# Mutating a nanobody against adenosylmethionine decarboxylase

The surface this nanobody covers is a helix and a neighbouring beta strand on adenosylmethionine decarboxylase from the DPANN group of archaea. Aromatic and aliphatic side chains lie there among charged ones.

Target sequence: MKMGMGTHLLVNLYGCPVELLKKSKLVLKLLNETVKEAKLHKVGESEHQFKPYGATAFVLLAESHISIHTWPEKNGMAALDIFTCGKEGDAYEAFKVLTKKFKPTKIEIKRVKR

Starting nanobody: QVQLQESGGGLVQPGGSLRLSCAASGFTFSDYALSWVRQAPGEGREWVSDILVEFGLTFYADSVKGRFTIARDNVKNTLYLLMDSLKSDDTAVYYCARGGPYTIGRKRLDYDHWGQGTQVTVSS

Here is the predicted structure of the unmutated complex.
């Protein structure tokens, strides 16, 4: 019997181009592009700009959410969580698109089945 | 004990194709990223391609993009590199390498286990 409330991906990115992580509006734009290209369904969003740089952003989905925190000053570091309760693989597709958008040189990822 | 064993190398003409295999054992295959790394004569090691096994997520060096395909078979615990349109500068020893669990990198070379390598020679 297949059990679960969805797929939850915990993602650490390293070595992202710093300019992609500095401003919350750009970070949110990249998340929105990820959602659209992964064919997920946005229902809301929010972001926060840190001083001097760095961001928290999230996109609410009909399928749950994507969130990101960035530390451009720490070698282009970002932490994400991607949770989807829809089709198996939705979080996975979002993750693939996200790595193309943020261009990390190193990725750590763990899947938690919910 | 972790083991990675490459095979499938050989001599091929420019424009030809080869398929490399890497048989993996001694660890949970799906928990890792696996990579192909090559070393040409007199050169340092060059990252070629990665796959995060569980997800089938792949990355390629610009020098091989469009010509090489990394793949895996989770039943046989085997990693593949399908090489098409081979050029003389693809001549190298090709290594299969394992990163840490749940970790993948586009340009990283810090692996905890390596195979013994298989020679690919592209010559007219």

At the start, the nanobody's CDR2 loop rests against target Tyr92, Phe95, Ile107, Ile109 and Arg111, while CDR3 pairs backbone to backbone with the strand. Numbering is sequential along each chain, and residues belong to the nanobody unless marked as the target's. Each mutant is compared with the parent, the best design so far. All structures here are predictions, and every change in binding is calculated from them rather than measured.

## Mutant 1: Phe59Tyr

Problem: Phe59 in CDR2 leans on target Ile107. What does adding a hydroxyl through Phe59Tyr do?

Solution: Predicted binding is about the same, and the parent stays. Tyr59 only grazes target Ile107, which suggests that close packing between the two is not decisive.

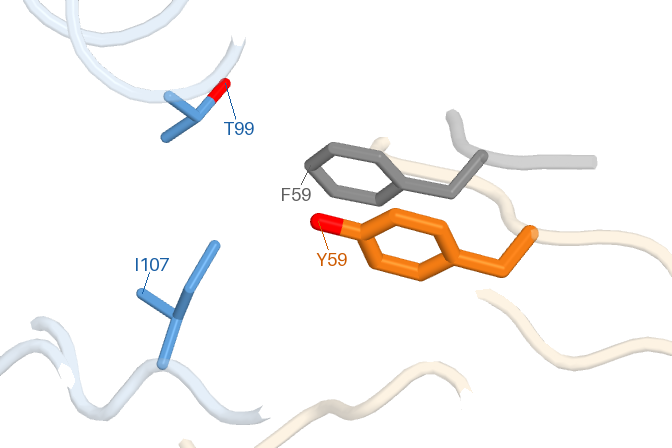
Phe59Tyr beside target Thr99 and Ile107, with the old side chain gray, the new one orange and target residues blue. In every panel, a dashed line is a polar contact in that particular model; the text follows the consensus of the predictions, so the two can differ.

## Mutant 2: Phe55Gln, Gly56Glu, Thr103Ile

Problem: In CDR2, Phe55 meets target Tyr92, Ile109 and Arg111, while Gly56 has no steady partner. Thr103 in CDR3 touches target Lys106 and Glu108. How do Phe55Gln, Gly56Glu and Thr103Ile fare together?

Solution: The calculation strongly disfavors them, and the mutant cannot be placed reliably on the target. Losing an aromatic ring from a largely hydrophobic patch is a plausible cause, though no mutation is isolated.

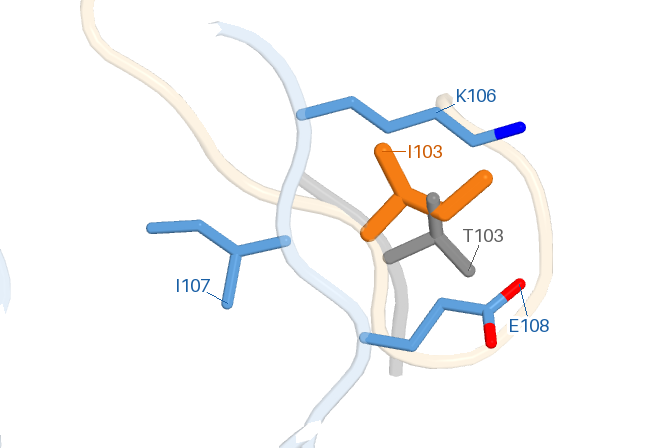
Thr103Ile with target Lys106, Ile107 and Glu108.

## Mutant 3: Gly105Glu

Problem: Gly105 in CDR3 just brushes target Thr105 and Lys106. What follows when Gly105Glu adds an acidic side chain?

Solution: Predicted binding is stronger, and this mutant becomes the parent. Glu105 itself still makes only light contact, but nanobody Lys107 now rests on target Thr105. Replacing glycine may steady the loop, and a negative charge may suit nearby target Lys106.

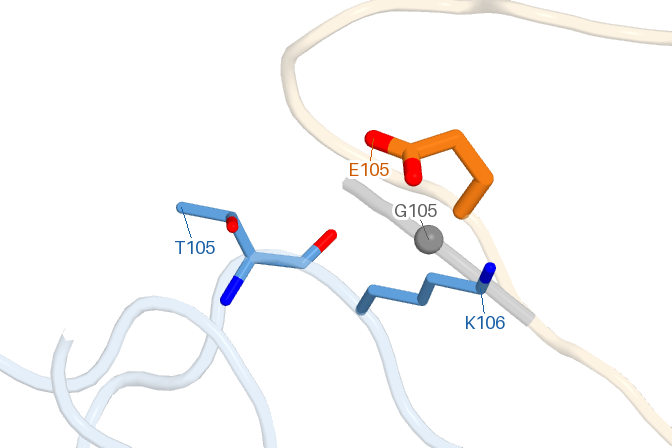
Gly105Glu with target Thr105 and Lys106.

## Mutant 4: Lys107Gly

Problem: Lys107Gly removes the CDR3 side chain that now touches target Thr105. Which way does the prediction go?

Solution: The mutation is predicted to improve binding greatly and is carried forward. Gly107 has no steady contact, and the nanobody shifts. Glu54 now touches and hydrogen bonds to target Tyr92, and Phe55 reaches target Phe95. In exchange, Leu52 leaves target Ile109, Phe55 leaves target Arg111, and Leu57 leaves target Tyr92. Glycine's flexibility may let CDR2 settle better against the helix.

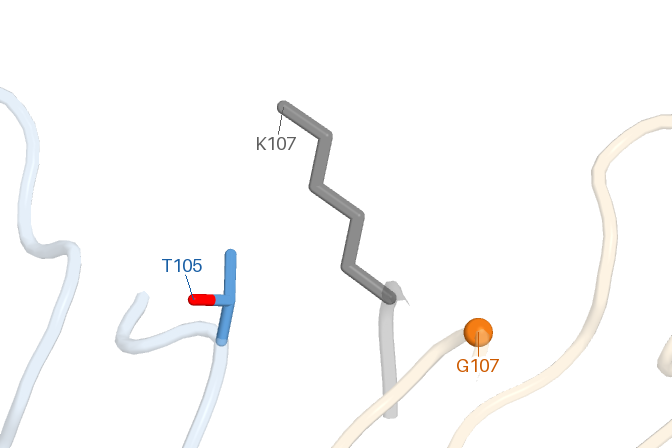
Lys107Gly with target Thr105.

## Mutant 5: Leu34Met, Ile104Leu, Arg106Ile

Problem: Leu34 in CDR1 has no steady target contact. In CDR3, Ile104 and Arg106 pack against target Ile107 and Thr105 respectively, and bond to their backbones. What comes of Leu34Met, Ile104Leu and Arg106Ile?

Solution: The calculation favors the set, giving a new parent. The backbone bonds persist and Ile106 lies against target Thr105, though Leu104 gives up the packing on target Ile107. Leu57 gains target Lys96, while Thr58 and Phe59 engage target Lys100. Beta-branched isoleucine at 106 may suit strand pairing, but the credit cannot be divided.

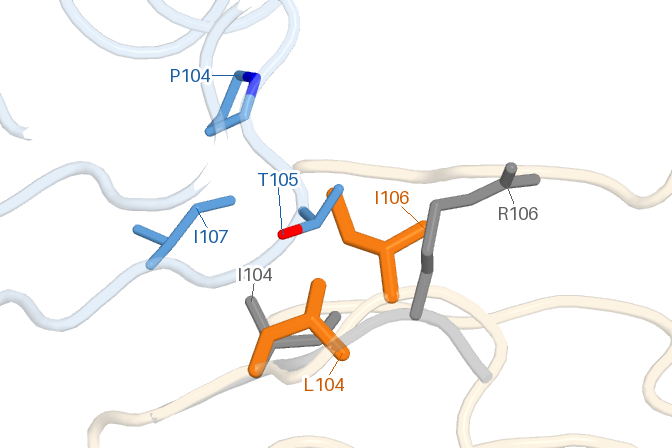
Ile104Leu and Arg106Ile with target Pro104, Thr105 and Ile107.

## Mutant 6: Ser30Asn, Leu104Ile, Glu105Pro

Problem: Ser30 in CDR1 has no steady partner, Leu104 bonds to the backbone of target Ile107, and Glu105 now rests on target Lys106. What do Ser30Asn, Leu104Ile and Glu105Pro do?

Solution: Predicted binding is much weaker. The backbone bond survives, but Pro105 scarcely reaches the target. Despite new packing elsewhere, Leu52 loses target Phe95 and Glu54 loses its hydrogen bond to target Tyr92. Since earlier parents carry Ile104, rigid proline is the likelier suspect.

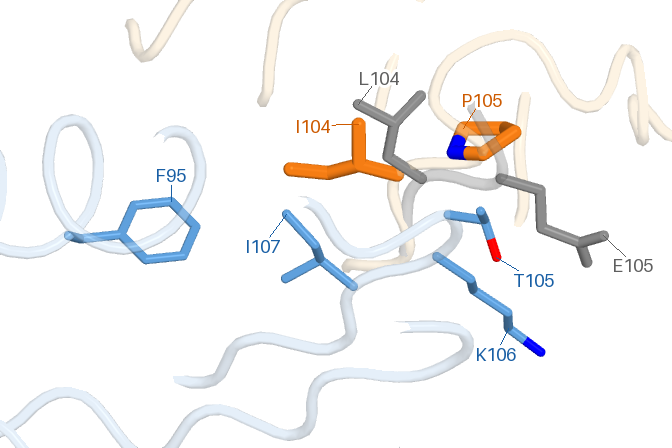
Leu104Ile and Glu105Pro with target Phe95, Thr105, Lys106 and Ile107.

## Mutant 7: Gly56Ala, Tyr102Arg, Thr103Ser

Problem: Gly56 grazes target Lys96. In CDR3, Tyr102 pairs with the backbone of target Ile109, and Thr103 touches target Lys106 and Glu108. Where do Gly56Ala, Tyr102Arg and Thr103Ser lead?

Solution: They are predicted to impair binding severely, and no dependable complex emerges. Arginine might be repelled by target Arg111, serine favors strands less than threonine does, and alanine could strain the CDR2 turn.

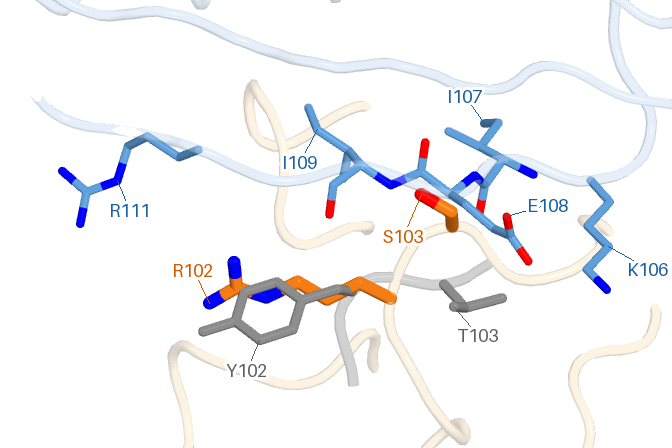
Tyr102Arg and Thr103Ser laid onto the parent's pose, with target Lys106, Ile107, Glu108, Ile109 and Arg111.

## Mutant 8: Thr103Ile

Problem: Thr103 sits against target Lys106 and Glu108. What happens with Thr103Ile alone?

Solution: The calculation is essentially indifferent, so threonine stays. Ile103 keeps target Glu108 but loses target Lys106, and Phe55 gains a backbone hydrogen bond to target Lys96. Either beta-branched residue seems to serve, which points to the CDR2 mutations as the trouble in mutant 2, although its parent differs.

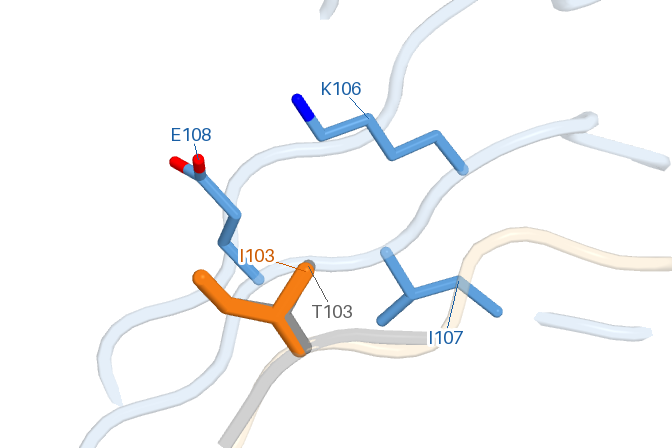
Thr103Ile beside target Lys106, Ile107 and Glu108.

## Mutant 9: Gly56Asp, Leu57Asp, Thr58Ser

Problem: Along the helix, Gly56 brushes target Lys96, Leu57 nestles against target Phe95, Lys96 and Thr99, and Thr58 has a backbone hydrogen bond to target Lys100. How are Gly56Asp, Leu57Asp and Thr58Ser received?

Solution: Predicted binding is far weaker, with no trustworthy placement of the nanobody. The target's lysines might attract acids, but replacing leucine with a carboxylate beside target Phe95 probably costs more, as charges resist leaving water.

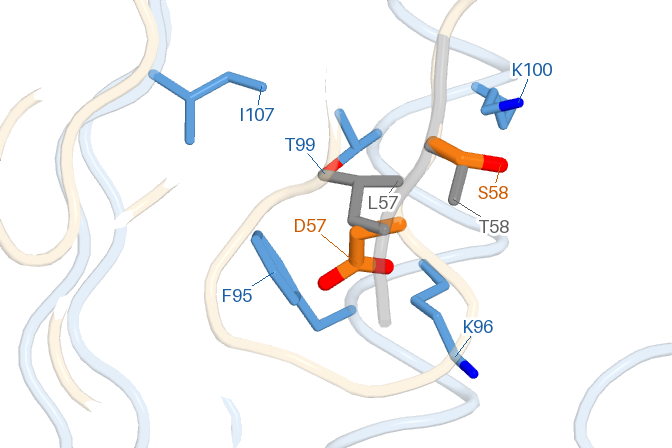
Leu57Asp and Thr58Ser laid onto the parent's pose, with target Phe95, Lys96, Thr99, Lys100 and Ile107.

## Mutant 10: Leu104Glu

Problem: Leu104 holds target Ile107 through its backbone. Does changing the side chain with Leu104Glu matter?

Solution: The mutation is heavily disfavored by the calculation, and the binding mode becomes uncertain. Strand pairing probably holds this side chain near nonpolar target Ile107, where a charge would be poorly accommodated.

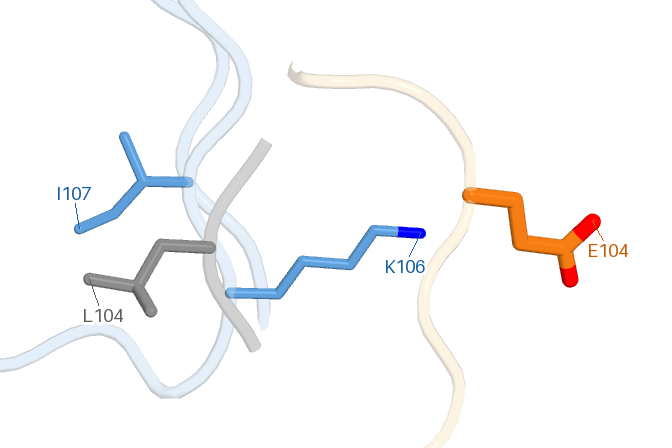
Leu104Glu laid onto the parent's pose, with target Lys106 and Ile107.

## Mutant 11: Glu54Gly, Phe55Leu, Ile106Thr

Problem: Glu54 bonds to target Tyr92 and forms a salt bridge with target Arg111, but lies near the like charge of target Glu88. Phe55 touches target Tyr92, Phe95 and Ile109, and Ile106 touches target Thr105. What is the net effect of Glu54Gly, Phe55Leu and Ile106Thr?

Solution: Predicted binding weakens sharply. Gly54 has no steady contact, Leu55 misses target Ile109 despite a new backbone bond to target Lys96, and Thr106 keeps only its backbone bond. Leu52, Leu57 and Thr58 also lose helix contacts. These losses apparently outweigh any relief from charge repulsion.

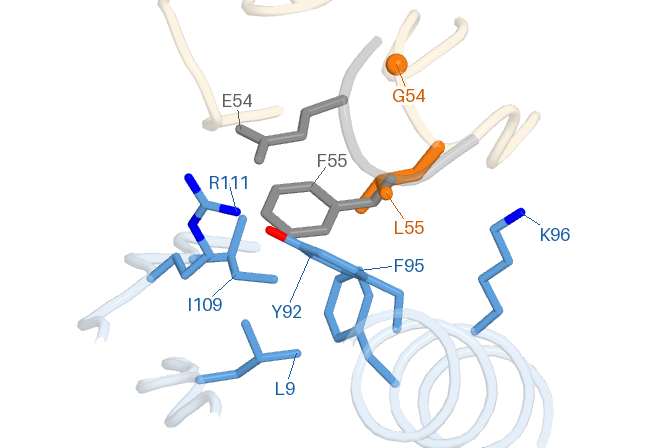
Glu54Gly and Phe55Leu with target Leu9, Tyr92, Phe95, Lys96, Ile109 and Arg111.

## Mutant 12: Ser30Arg

Problem: Ser30 makes no lasting target contact. What does the long, positive side chain of Ser30Arg bring to CDR1?

Solution: Predicted binding hardly moves, and the parent is kept. Phe55 picks up a backbone hydrogen bond to target Lys96, but Arg30 finds no partner, presumably because it is too distant.

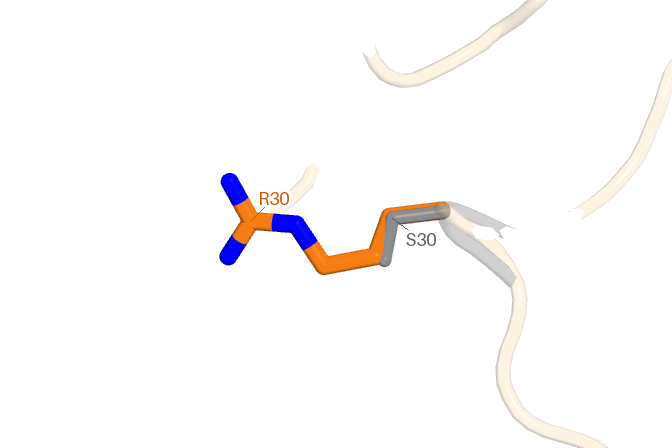
Ser30Arg, with no target residue close enough to draw.

## Mutant 13: Leu104Met

Problem: Return to Leu104 and its backbone bond with target Ile107. How does the unbranched side chain of Leu104Met compare?

Solution: The calculation finds little difference, so leucine remains. The bond holds, Glu105 gains a salt bridge with target Lys106, and Ile106 reaches target Pro104, without net benefit. Set beside Leu104Glu, this suggests that hydrophobic character matters more here than exact shape.

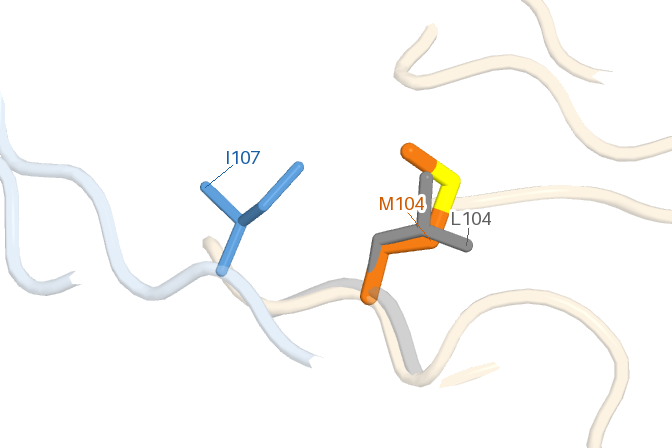
Leu104Met with target Ile107.

## Mutant 14: Thr58Glu

Problem: Thr58 in CDR2 has a backbone hydrogen bond to target Lys100. What if Thr58Glu puts an acid near that lysine?

Solution: Predicted binding stays level, and the mutation is not kept. Glu58 makes the same bond and no salt bridge, so the main chain seems to do the work.

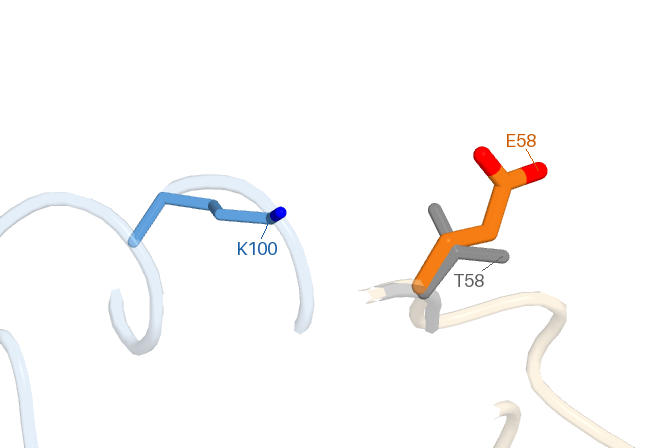
Thr58Glu with target Lys100.

## Mutant 15: Pro101Lys

Problem: Pro101 precedes the paired stretch of CDR3 and has no steady target contact. What happens when Pro101Lys removes its ring?

Solution: No real change in binding is predicted, and the parent stands. Lys101 also stays off the target, and the loop apparently does not need proline here.

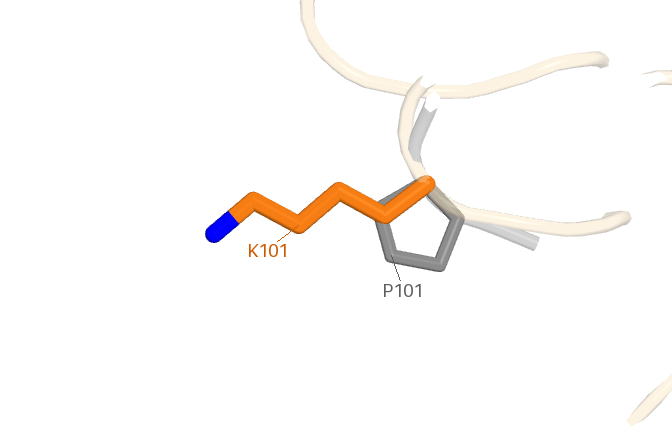
Pro101Lys, with no target residue near enough to show.

## Mutant 16: Thr58Arg, Tyr102Thr, Leu104Gly

Problem: Thr58, Tyr102 and Leu104 make backbone hydrogen bonds with target Lys100, Ile109 and Ile107 respectively. How do Thr58Arg, Tyr102Thr and Leu104Gly turn out?

Solution: They are predicted to impair binding greatly, leaving no reliable arrangement to inspect. Glycine may loosen the paired strand while removing hydrophobic bulk, though arginine near target Lys100 or the lost tyrosine ring could contribute.

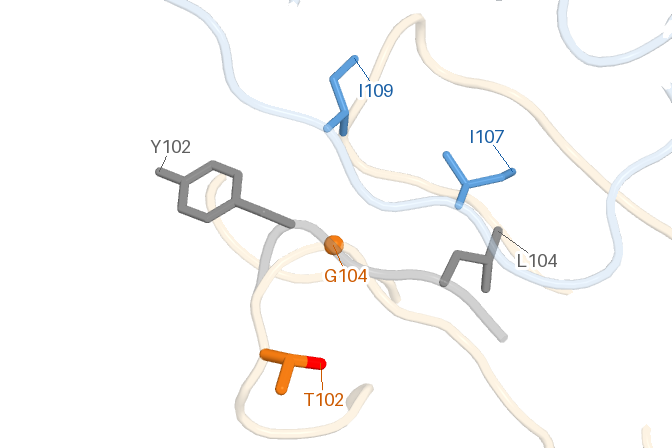
Tyr102Thr and Leu104Gly laid onto the parent's pose, with target Ile107 and Ile109.

## Mutant 17: Leu104Ile, Glu105Pro, Ile106Arg

Problem: Leu104, Glu105 and Ile106 run alongside target Ile107, Lys106 and Thr105. What results when Leu104Ile and Ile106Arg restore starting residues on either side of Glu105Pro?

Solution: The calculation disfavors this mutant by a wide margin. The backbone bonds remain and Ile104 packs against target Ile107, but Pro105 loses target Lys106. Leu52 trades target Phe95 for target Ile109, and Glu54 no longer bonds to target Tyr92. The resemblance to mutant 6 suggests that proline alters how the nanobody sits, though it is never tested apart from Leu104Ile.

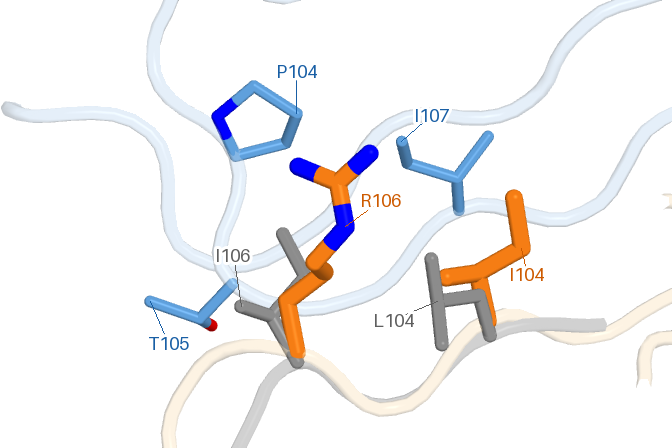
Leu104Ile and Ile106Arg with target Pro104, Thr105 and Ile107.

## What this target wants

The best design is mutant 5, which carries Leu34Met, Ile104Leu, Gly105Glu, Arg106Ile and Lys107Gly. Its predicted binding is far stronger than the starting nanobody's, and its interface is modelled with confidence.

Final nanobody: QVQLQESGGGLVQPGGSLRLSCAASGFTFSDYAMSWVRQAPGEGREWVSDILVEFGLTFYADSVKGRFTIARDNVKNTLYLLMDSLKSDDTAVYYCARGGPYTLEIGRLDYDHWGQGTQVTVSS

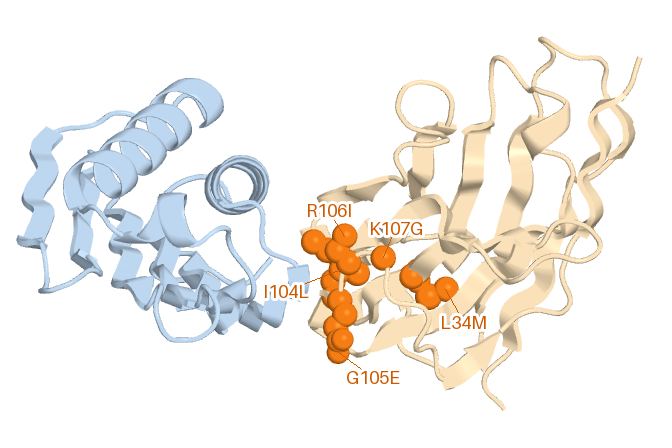
The whole final complex, with the target pale blue, the nanobody pale orange and side chains that differ from the start as orange spheres.

The predictions favor a CDR3 whose positions 102, 104 and 106 pair with the backbone of target Ile109, Ile107 and Thr105. They accept threonine or isoleucine at 103 and leucine or methionine at 104, and prefer glutamate at 105 and glycine at 107. Isoleucine at 106 is supported only as part of a set.

In CDR2, the favored arrangement has Glu54 linking target Tyr92 and Arg111, with hydrophobic Leu52, Phe55 and Leu57 around target Phe95. Positions 30, 58, 59 and 101 tolerate the single mutations tried. The predictions argue against an acid at 104 and, on the weaker evidence of combined mutations, against glycine at 104, proline at 105, replacing Tyr102, or stripping away the side-chain contacts of Glu54, Phe55 and Leu57.